# Mutating a nanobody against a Mesorhizobium DUF982 protein

The target is a DUF982 domain-containing protein from Mesorhizobium: MQDQRFETPVRVALGKSGHTIYTVDRVAQAADILLNRWLASPGKKHTAARKACLSVLQRLGAVRHARKAFDEAAAEAGILVEHDPFG

The starting nanobody, numbered sequentially along its chain: QVQLVESGGGVVQPGRSLRLSCAASGFISGINLMGWYRQAPGKQRELVARIDLRDGTTNYADSVKGRFTISRDNSKNTMYLQMNSLKPEDTAVYYCAARKYDPLGIEVFYWGQGTQVTVSS

The two are predicted to dock like this:
Amino acid sequence: MQDQRFETPVRVALGKSGHTIYTVDRVAQAADILLNRWLASPGKKHTAARKACLSVLQRLGAVRHARKAFDEAAAEAGILVEHDPFG
Amino acid sequence: QVQLVESGGGVVQPGRSLRLSCAASGFISGINLMGWYRQAPGKQRELVARIDLRDGTTNYADSVKGRFTISRDNSKNTMYLQMNSLKPEDTAVYYCAARKYDPLGIEVFYWGQGTQVTVSS
């Protein structure tokens, strides 16, 4: 139930100098990052992403909408990573 | 969180050796894979060597097989890359990397800031 999976992962750089890359592929993971690991001041897209993730976790929203909202929040915060993963 | 600090880079002549070190600190419990990556000017970052910490299995890029050896010191949370018979083509910034999964199953990849290796006459 909690393992609602993104079609493709969203990668975000957290920590000092972006040296930590999180590969996020589930709604519950995205929600945890938004609530507990977000370092930037929450913006408009952050609030929208939290709502979208909550809706999916309550079985009321679409996973693809939550993924899009999370991607947009990461882009707003300047932490979205689109380069090739290593290893 | 995990911090990785590379050391041991420098300028050396072809045919010589260098040993790189990667010191891991912080919440290092649960790291299951470590490795070395390199990035030459104008090129993409590439895997050089990798060690699975669960069983000790190693993998090497074809371009370094037989010349480079990855190892670790269990007592010091330190990984090494022994680089023998260095060639100008090995010139790059070398990055230490580590992977673990957090309790929510998020794949977390850490890497350091890099150490320069230059092989030239």
């Amino acid at each position: 139930m909690q393992d609602q999976r993104f079609e493709t992962p969203v990668r975000v750089a957290l920590g000092k100098s972006g040296h930590t890359i999180y590969t996020v592929d589930r709604v519950a993971q995205a929600a945890d990052i938004l609530l507990n690991r977000w370092l930037a001041s929450p913006g408009k897209k952050h609030t929208a992403a939290r709502k979208a993730c909550l809706s999916v976790l309550q079985r009321l929203g679409a996973v693809r909408h939550a993924r899009k909202a999370f991607d947009e929040a990461a882009a707003e915060a300047g932490i979205l990573v689109e380069h090739d993963p290593f290893g | 969180q995990v911090q990785l600090v590379e050391s041991g880079g420098g300028v050396v002549q072809p045919g010589r050796s260098l040993r790189l070190s990667c010191a891991a600190s912080g919440f290092i419990s649960g790291i299951n894979l470590m490795g070395w990556y390199r990035q030459a000017p104008g090129k993409q970052r590439e895997l050089v060597a990798r060690i699975d910490l669960r069983d000790g299995t190693t993998n090497y890029a074809d371009s370094v097989k037989g010349r480079f050896t990855i190892s670790r010191d269990n007592s010091k949370n330190t990984m090494y890359l022994q680089m023998n018979s260095l060639k100008p083509e090995d010139t790059a910034v070398y990055y230490c990397a580590a992977r673990k999964y957090d309790p929510l199953g998020i794949e977390v990849f850490y890497w350091g800031q890099g150490t320069q290796v230059t092989v030239s006459s």

All structures and outcomes here are computed predictions, and none has been checked by experiment.

## Step 1: G105N/F109Y

With G105N/F109Y, the nanobody ranks far lower than the starting sequence, which remains the working design. Both positions lie in CDR3, the third binding loop. G105 hydrogen-bonds through its backbone to target Q29, while F109 pairs backbones with target I21 and rests against I21 and F86. The mutant cannot be placed reliably on the target, and either change could be responsible.

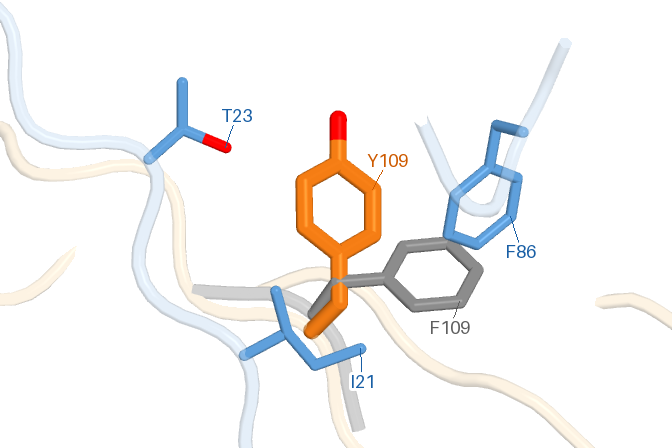
F109Y near target I21, T23 and F86, with the old side chain gray, the new one orange and target residues blue. Here and below, any dashes link polar atoms that lie close in one sampled model; the description keeps to bonds found in a majority of the models.

## Step 2: I106R/E107V

I106R/E107V is predicted to impair binding severely. I106 nestles among target Y22, Q29 and I33, and E107 lies against target T23, sharing a backbone hydrogen bond with it. The mutant has no dependable binding mode. A long, charged arginine may be a poor match for the largely nonpolar surface that isoleucine covers.

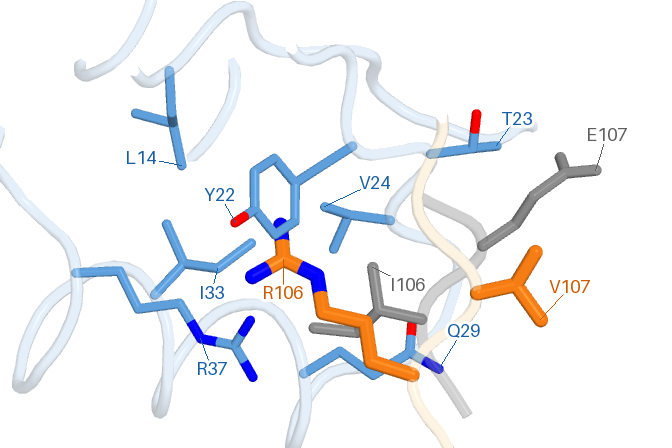
I106R/E107V laid onto the working design's pose, near target Y22, T23, Q29 and I33.

## Step 3: I106R/Y110K

The calculation disfavors I106R/Y110K. Arginine again replaces I106, while lysine removes the CDR3 aromatic ring that leans on target T20. Lost packing is a plausible cause, but the modelled complex is too uncertain to show what the new side chains do.

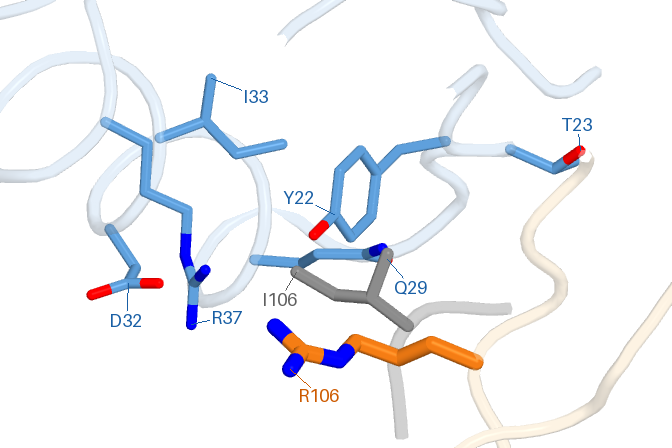
I106R beside target Y22, Q29, I33 and R37.

## Step 4: I106V/E107Y

The I106V/E107Y variant is expected to be a much weaker binder, and its position on the target is unresolved. Valine is one carbon smaller than isoleucine and may fill the space at target Y22 and I33 less well. Tyrosine also puts a bulky ring beside target T23, so the conservative change cannot be judged alone.

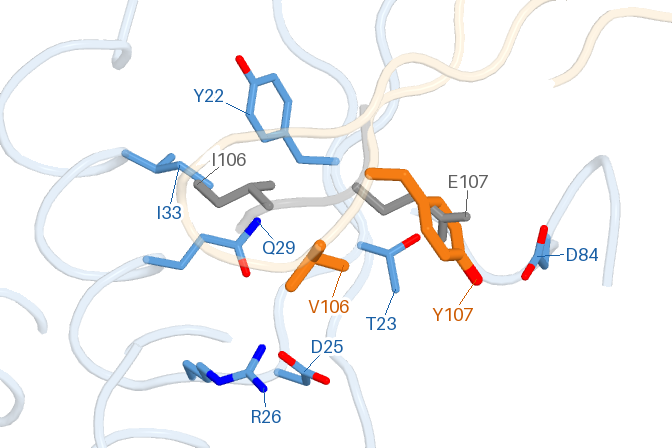
I106V/E107Y with target Y22, T23, Q29 and I33.

## Step 5: G105Q/E107F

G105Q/E107F is expected to reduce affinity sharply. The original residues use their backbones to bond with target Q29 and T23, and the mutant yields no trustworthy contacts for comparison. Glycine allows backbone shapes that other residues resist, so glutamine might strain the loop.

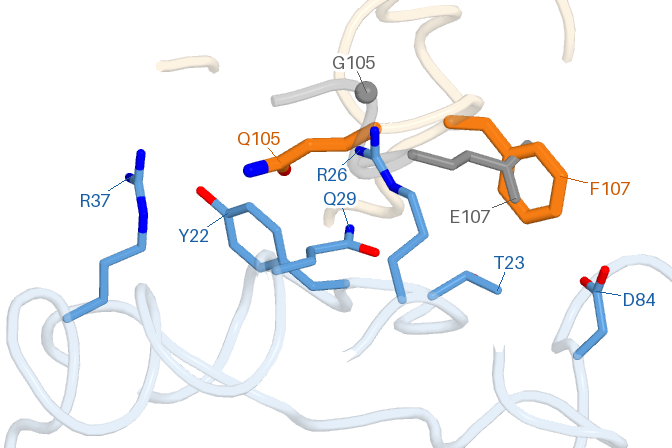
G105Q/E107F near target T23, R26 and Q29.

## Step 6: I106S/V108W

I106S/V108W ranks far below the working design. Both original side chains touch target Y22, and without them no convincing complex emerges. Serine probably gives up nonpolar contact, while tryptophan may be too large for the space valine occupies.

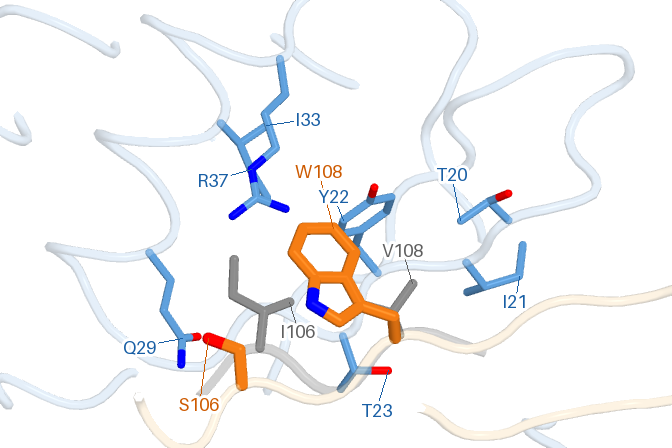
I106S/V108W overlaid on the working design's pose, with target T20, Y22, Q29 and I33.

## Step 7: D102W/I106Q

D102W/I106Q is predicted to impair binding. In CDR3, tryptophan removes the charge behind the salt bridge from D102 to target R37, and glutamine makes position 106 polar. Either loss could matter, though the mutant's placement is too doubtful to tell.

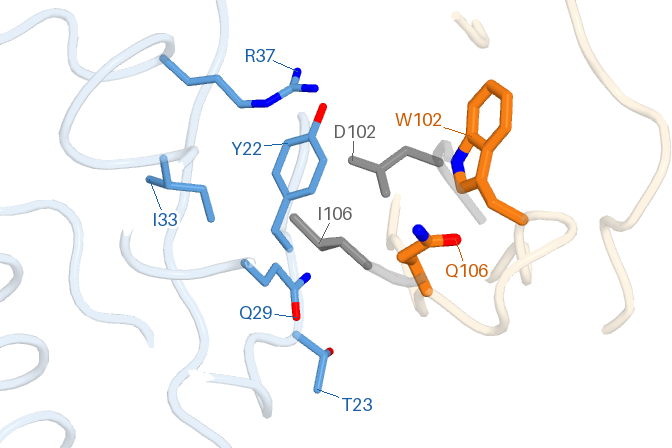
D102W/I106Q beside target Y22, Q29, I33 and R37.

## Step 8: L33M/F109M

L33M/F109M is favored by the calculation and becomes the working design. Binder position 33, in CDR1, has no consistent target contact before or after. M109 keeps the backbone bond to target I21 and the packing against F86, but loses the phenylalanine's packing against I21. An aromatic ring therefore seems dispensable here, although the contacts do not explain the gain.

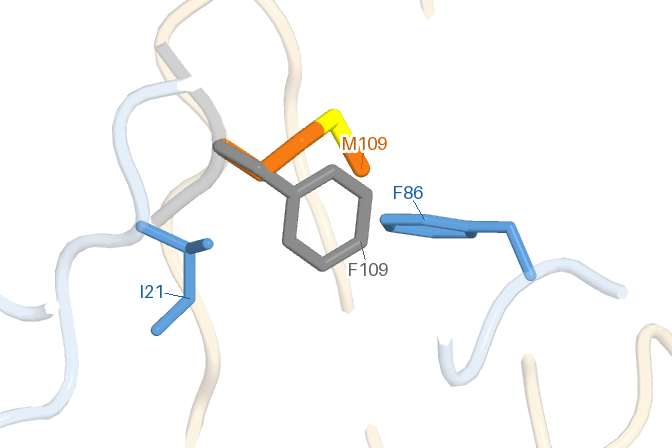
F109M with target I21 and F86.

## Step 9: L104H/V108W

A large drop in affinity is expected from L104H/V108W. In CDR3, L104 bonds through its backbone to target Q29 and lies against D32, while V108 meets target Y22. The mutant finds no reliable fit. Tryptophan at 108 again suggests crowding, but the more polar histidine could also contribute.

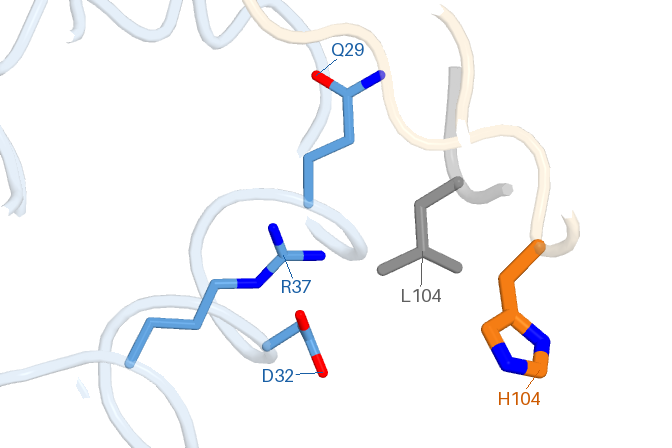
L104H laid onto the working design's pose, near target Q29, D32 and R37.

## Step 10: N32D/D102E

N32D/D102E is expected to enhance affinity, and both mutations are carried forward. Neither residue at binder position 32, in CDR1, holds a lasting contact with the target. E102 keeps the negative charge but only grazes target R37 in this model, where aspartate formed a salt bridge. Binder L104 gains packing against target Q29, hinting that the loop settles differently, but the cause of the improvement is unclear.

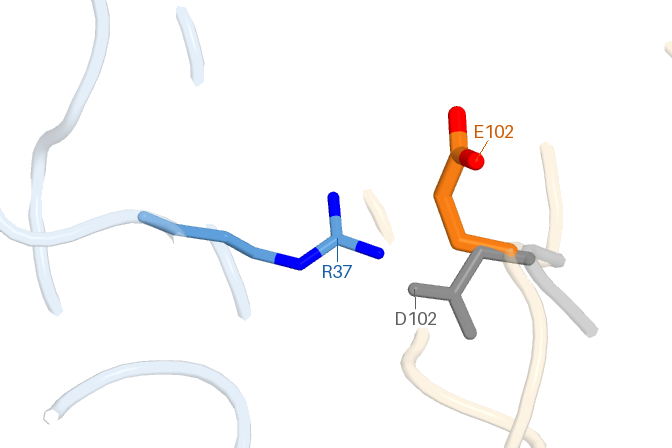
D102E beside target R37.

## Step 11: L104G/G105A

The calculation strongly disfavors L104G/G105A and gives it no well-defined complex. Both original backbones bond to target Q29, and the leucine side chain covers target Q29 and D32. Glycine removes that side chain, while alanine may restrict the neighboring backbone.

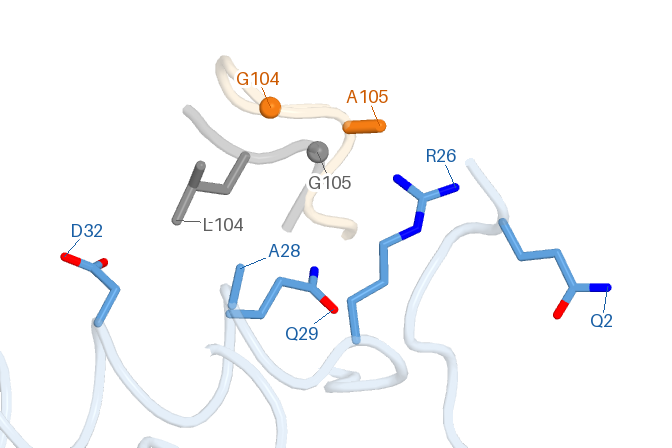
L104G/G105A near target A28, Q29 and D32.

## Step 12: L104Y/M109Y

L104Y/M109Y is expected to make a far weaker binder. Tyrosines replace the leucine at target Q29 and D32 and the methionine whose backbone pairs with target I21. Their own contacts cannot be assigned with confidence. Bulk alone seems an unlikely problem at 109, since phenylalanine fits there in the starting design.

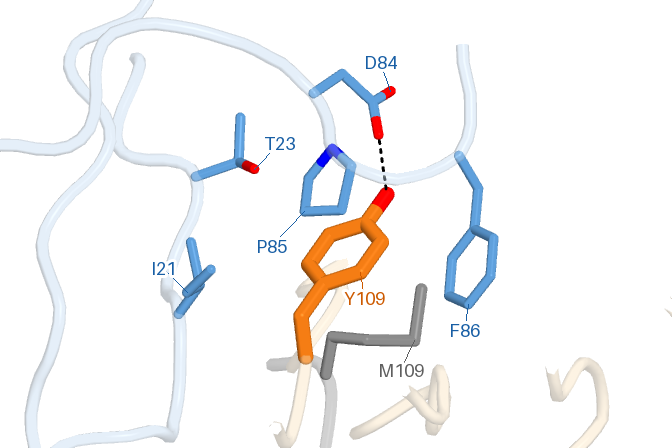
M109Y with target I21, D84, P85 and F86.

## Step 13: V108A/M109Q

V108A/M109Q is predicted to improve binding greatly and joins the working design. The smaller A108 still reaches target Y22. Q109 retains the backbone bond to target I21, adds packing against I21, P85 and F86, and hydrogen-bonds to D84. Elsewhere, binder R99 now meets target F86, and binder E107 gains another hydrogen bond to target T23.

Glutamine plausibly suits this mixed surface because its carbon stem can pack while its amide bonds to a polar partner. Alanine may share the credit, since neither mutation is tried alone.

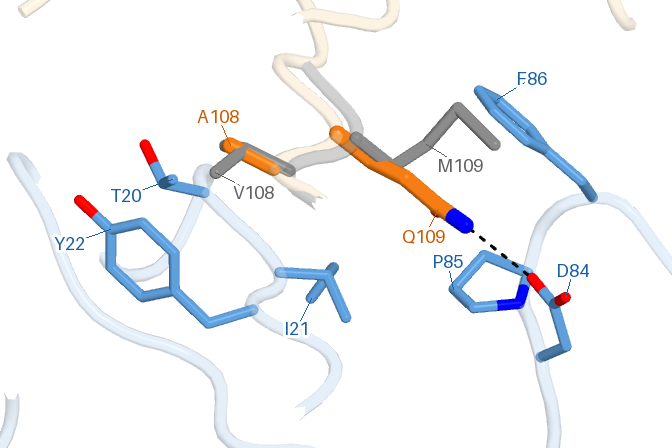
V108A/M109Q among target I21, Y22, D84, P85 and F86.

## Step 14: L104V/G105S

L104V/G105S ranks lower and is not kept. V104 preserves leucine's contacts with target Q29 and D32, and S105 makes a backbone hydrogen bond to Q29, which G105 now only brushes. A close approach between the like charges of binder E107 and target D84 also disappears. These changes look harmless or helpful, so they do not account for the result.

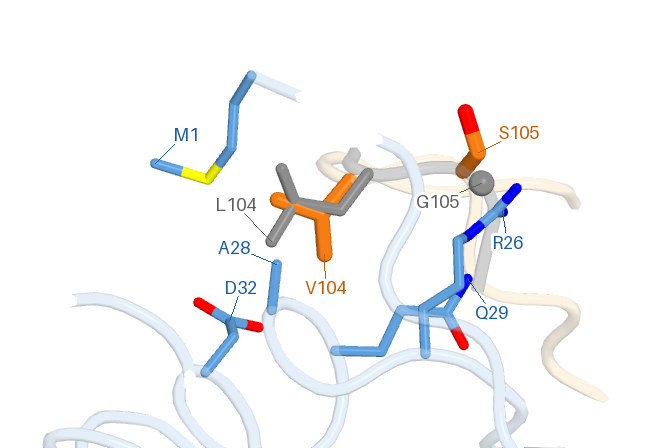
L104V/G105S beside target A28, Q29 and D32.

## Step 15: L104K/E107Q

For L104K/E107Q, the prediction is greatly impaired binding. K104 keeps the backbone bond to target Q29 and the contact with D32, but no longer packs against Q29. Q107 retains every contact with target T23 and removes the like-charge pairing with D84. Leucine's branched, nonpolar shape may fit better than lysine, though such modest contact changes hardly explain so large a drop.

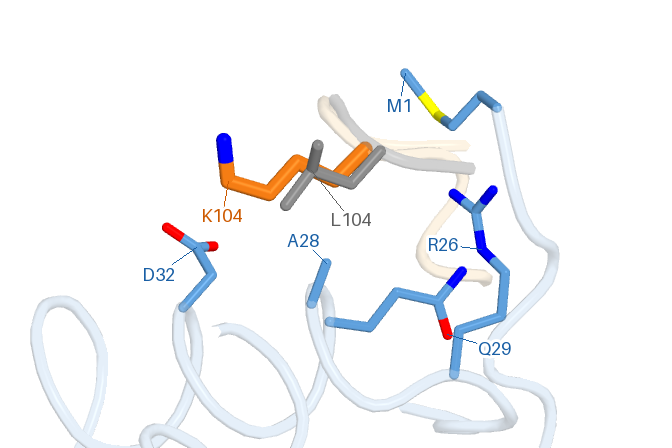
L104K near target R26, A28, Q29 and D32.

## Step 16: I106N/E107D

I106N/E107D ranks far lower, leaving the working design unchanged. No credible bound arrangement is found. Asparagine brings a polar group to the position facing target Y22 and I33, and the shorter aspartate may not reproduce glutamate's contacts with target T23.

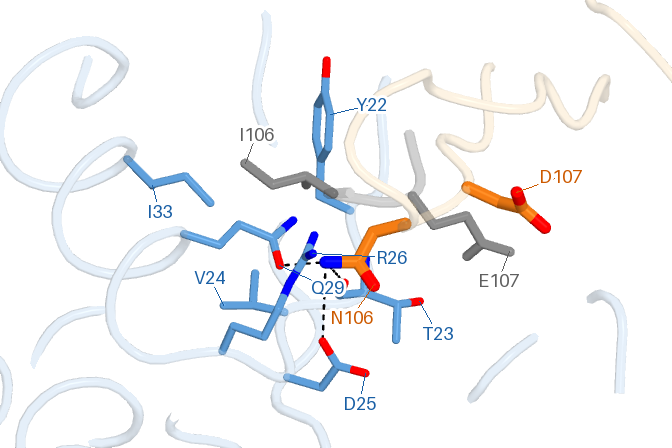
I106N/E107D with target Y22, T23, Q29 and I33.

## The final design

The best design carries N32D/L33M/D102E/V108A/F109Q, accumulated in steps 8, 10 and 13, and is expected to be a much stronger binder than the starting nanobody.

Its sequence is: QVQLVESGGGVVQPGRSLRLSCAASGFISGIDMMGWYRQAPGKQRELVARIDLRDGTTNYADSVKGRFTISRDNSKNTMYLQMNSLKPEDTAVYYCAARKYEPLGIEAQYWGQGTQVTVSS

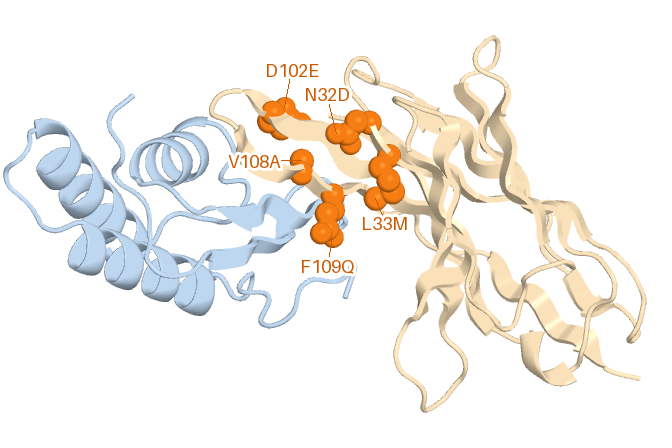
The whole final complex, with the target pale blue, the binder pale orange and side chains that differ from the start as orange spheres.

## What this target wants from a binder

The predictions favor a CDR3 that runs alongside a target strand, with binder residues 107, 109 and framework W111 making backbone hydrogen bonds to target T23, I21 and H19, respectively. Along this stretch, the preferred combination is glutamate at 107, a small alanine at 108 against target Y22, and glutamine at 109, which both packs and bonds to target D84. In the final model, binder M33, Y37, A97, R99, Q109 and W111 all gather around target F86.

On the target's helix, the calculations favor nonpolar L104 and I106, with glycine between them. They also favor an acidic residue at 102, where the final model shows glutamate forming a salt bridge with target R37.

The predictions argue against replacing L104, G105, I106 or E107, and against tryptophan at 102 or 108, tyrosine at 109 and lysine at 110. Every variant lacking I106, whether its replacement is charged, polar or merely smaller, loses a reliable fit. Because all mutations come in pairs, these preferences are firmer for combinations than for any single residue.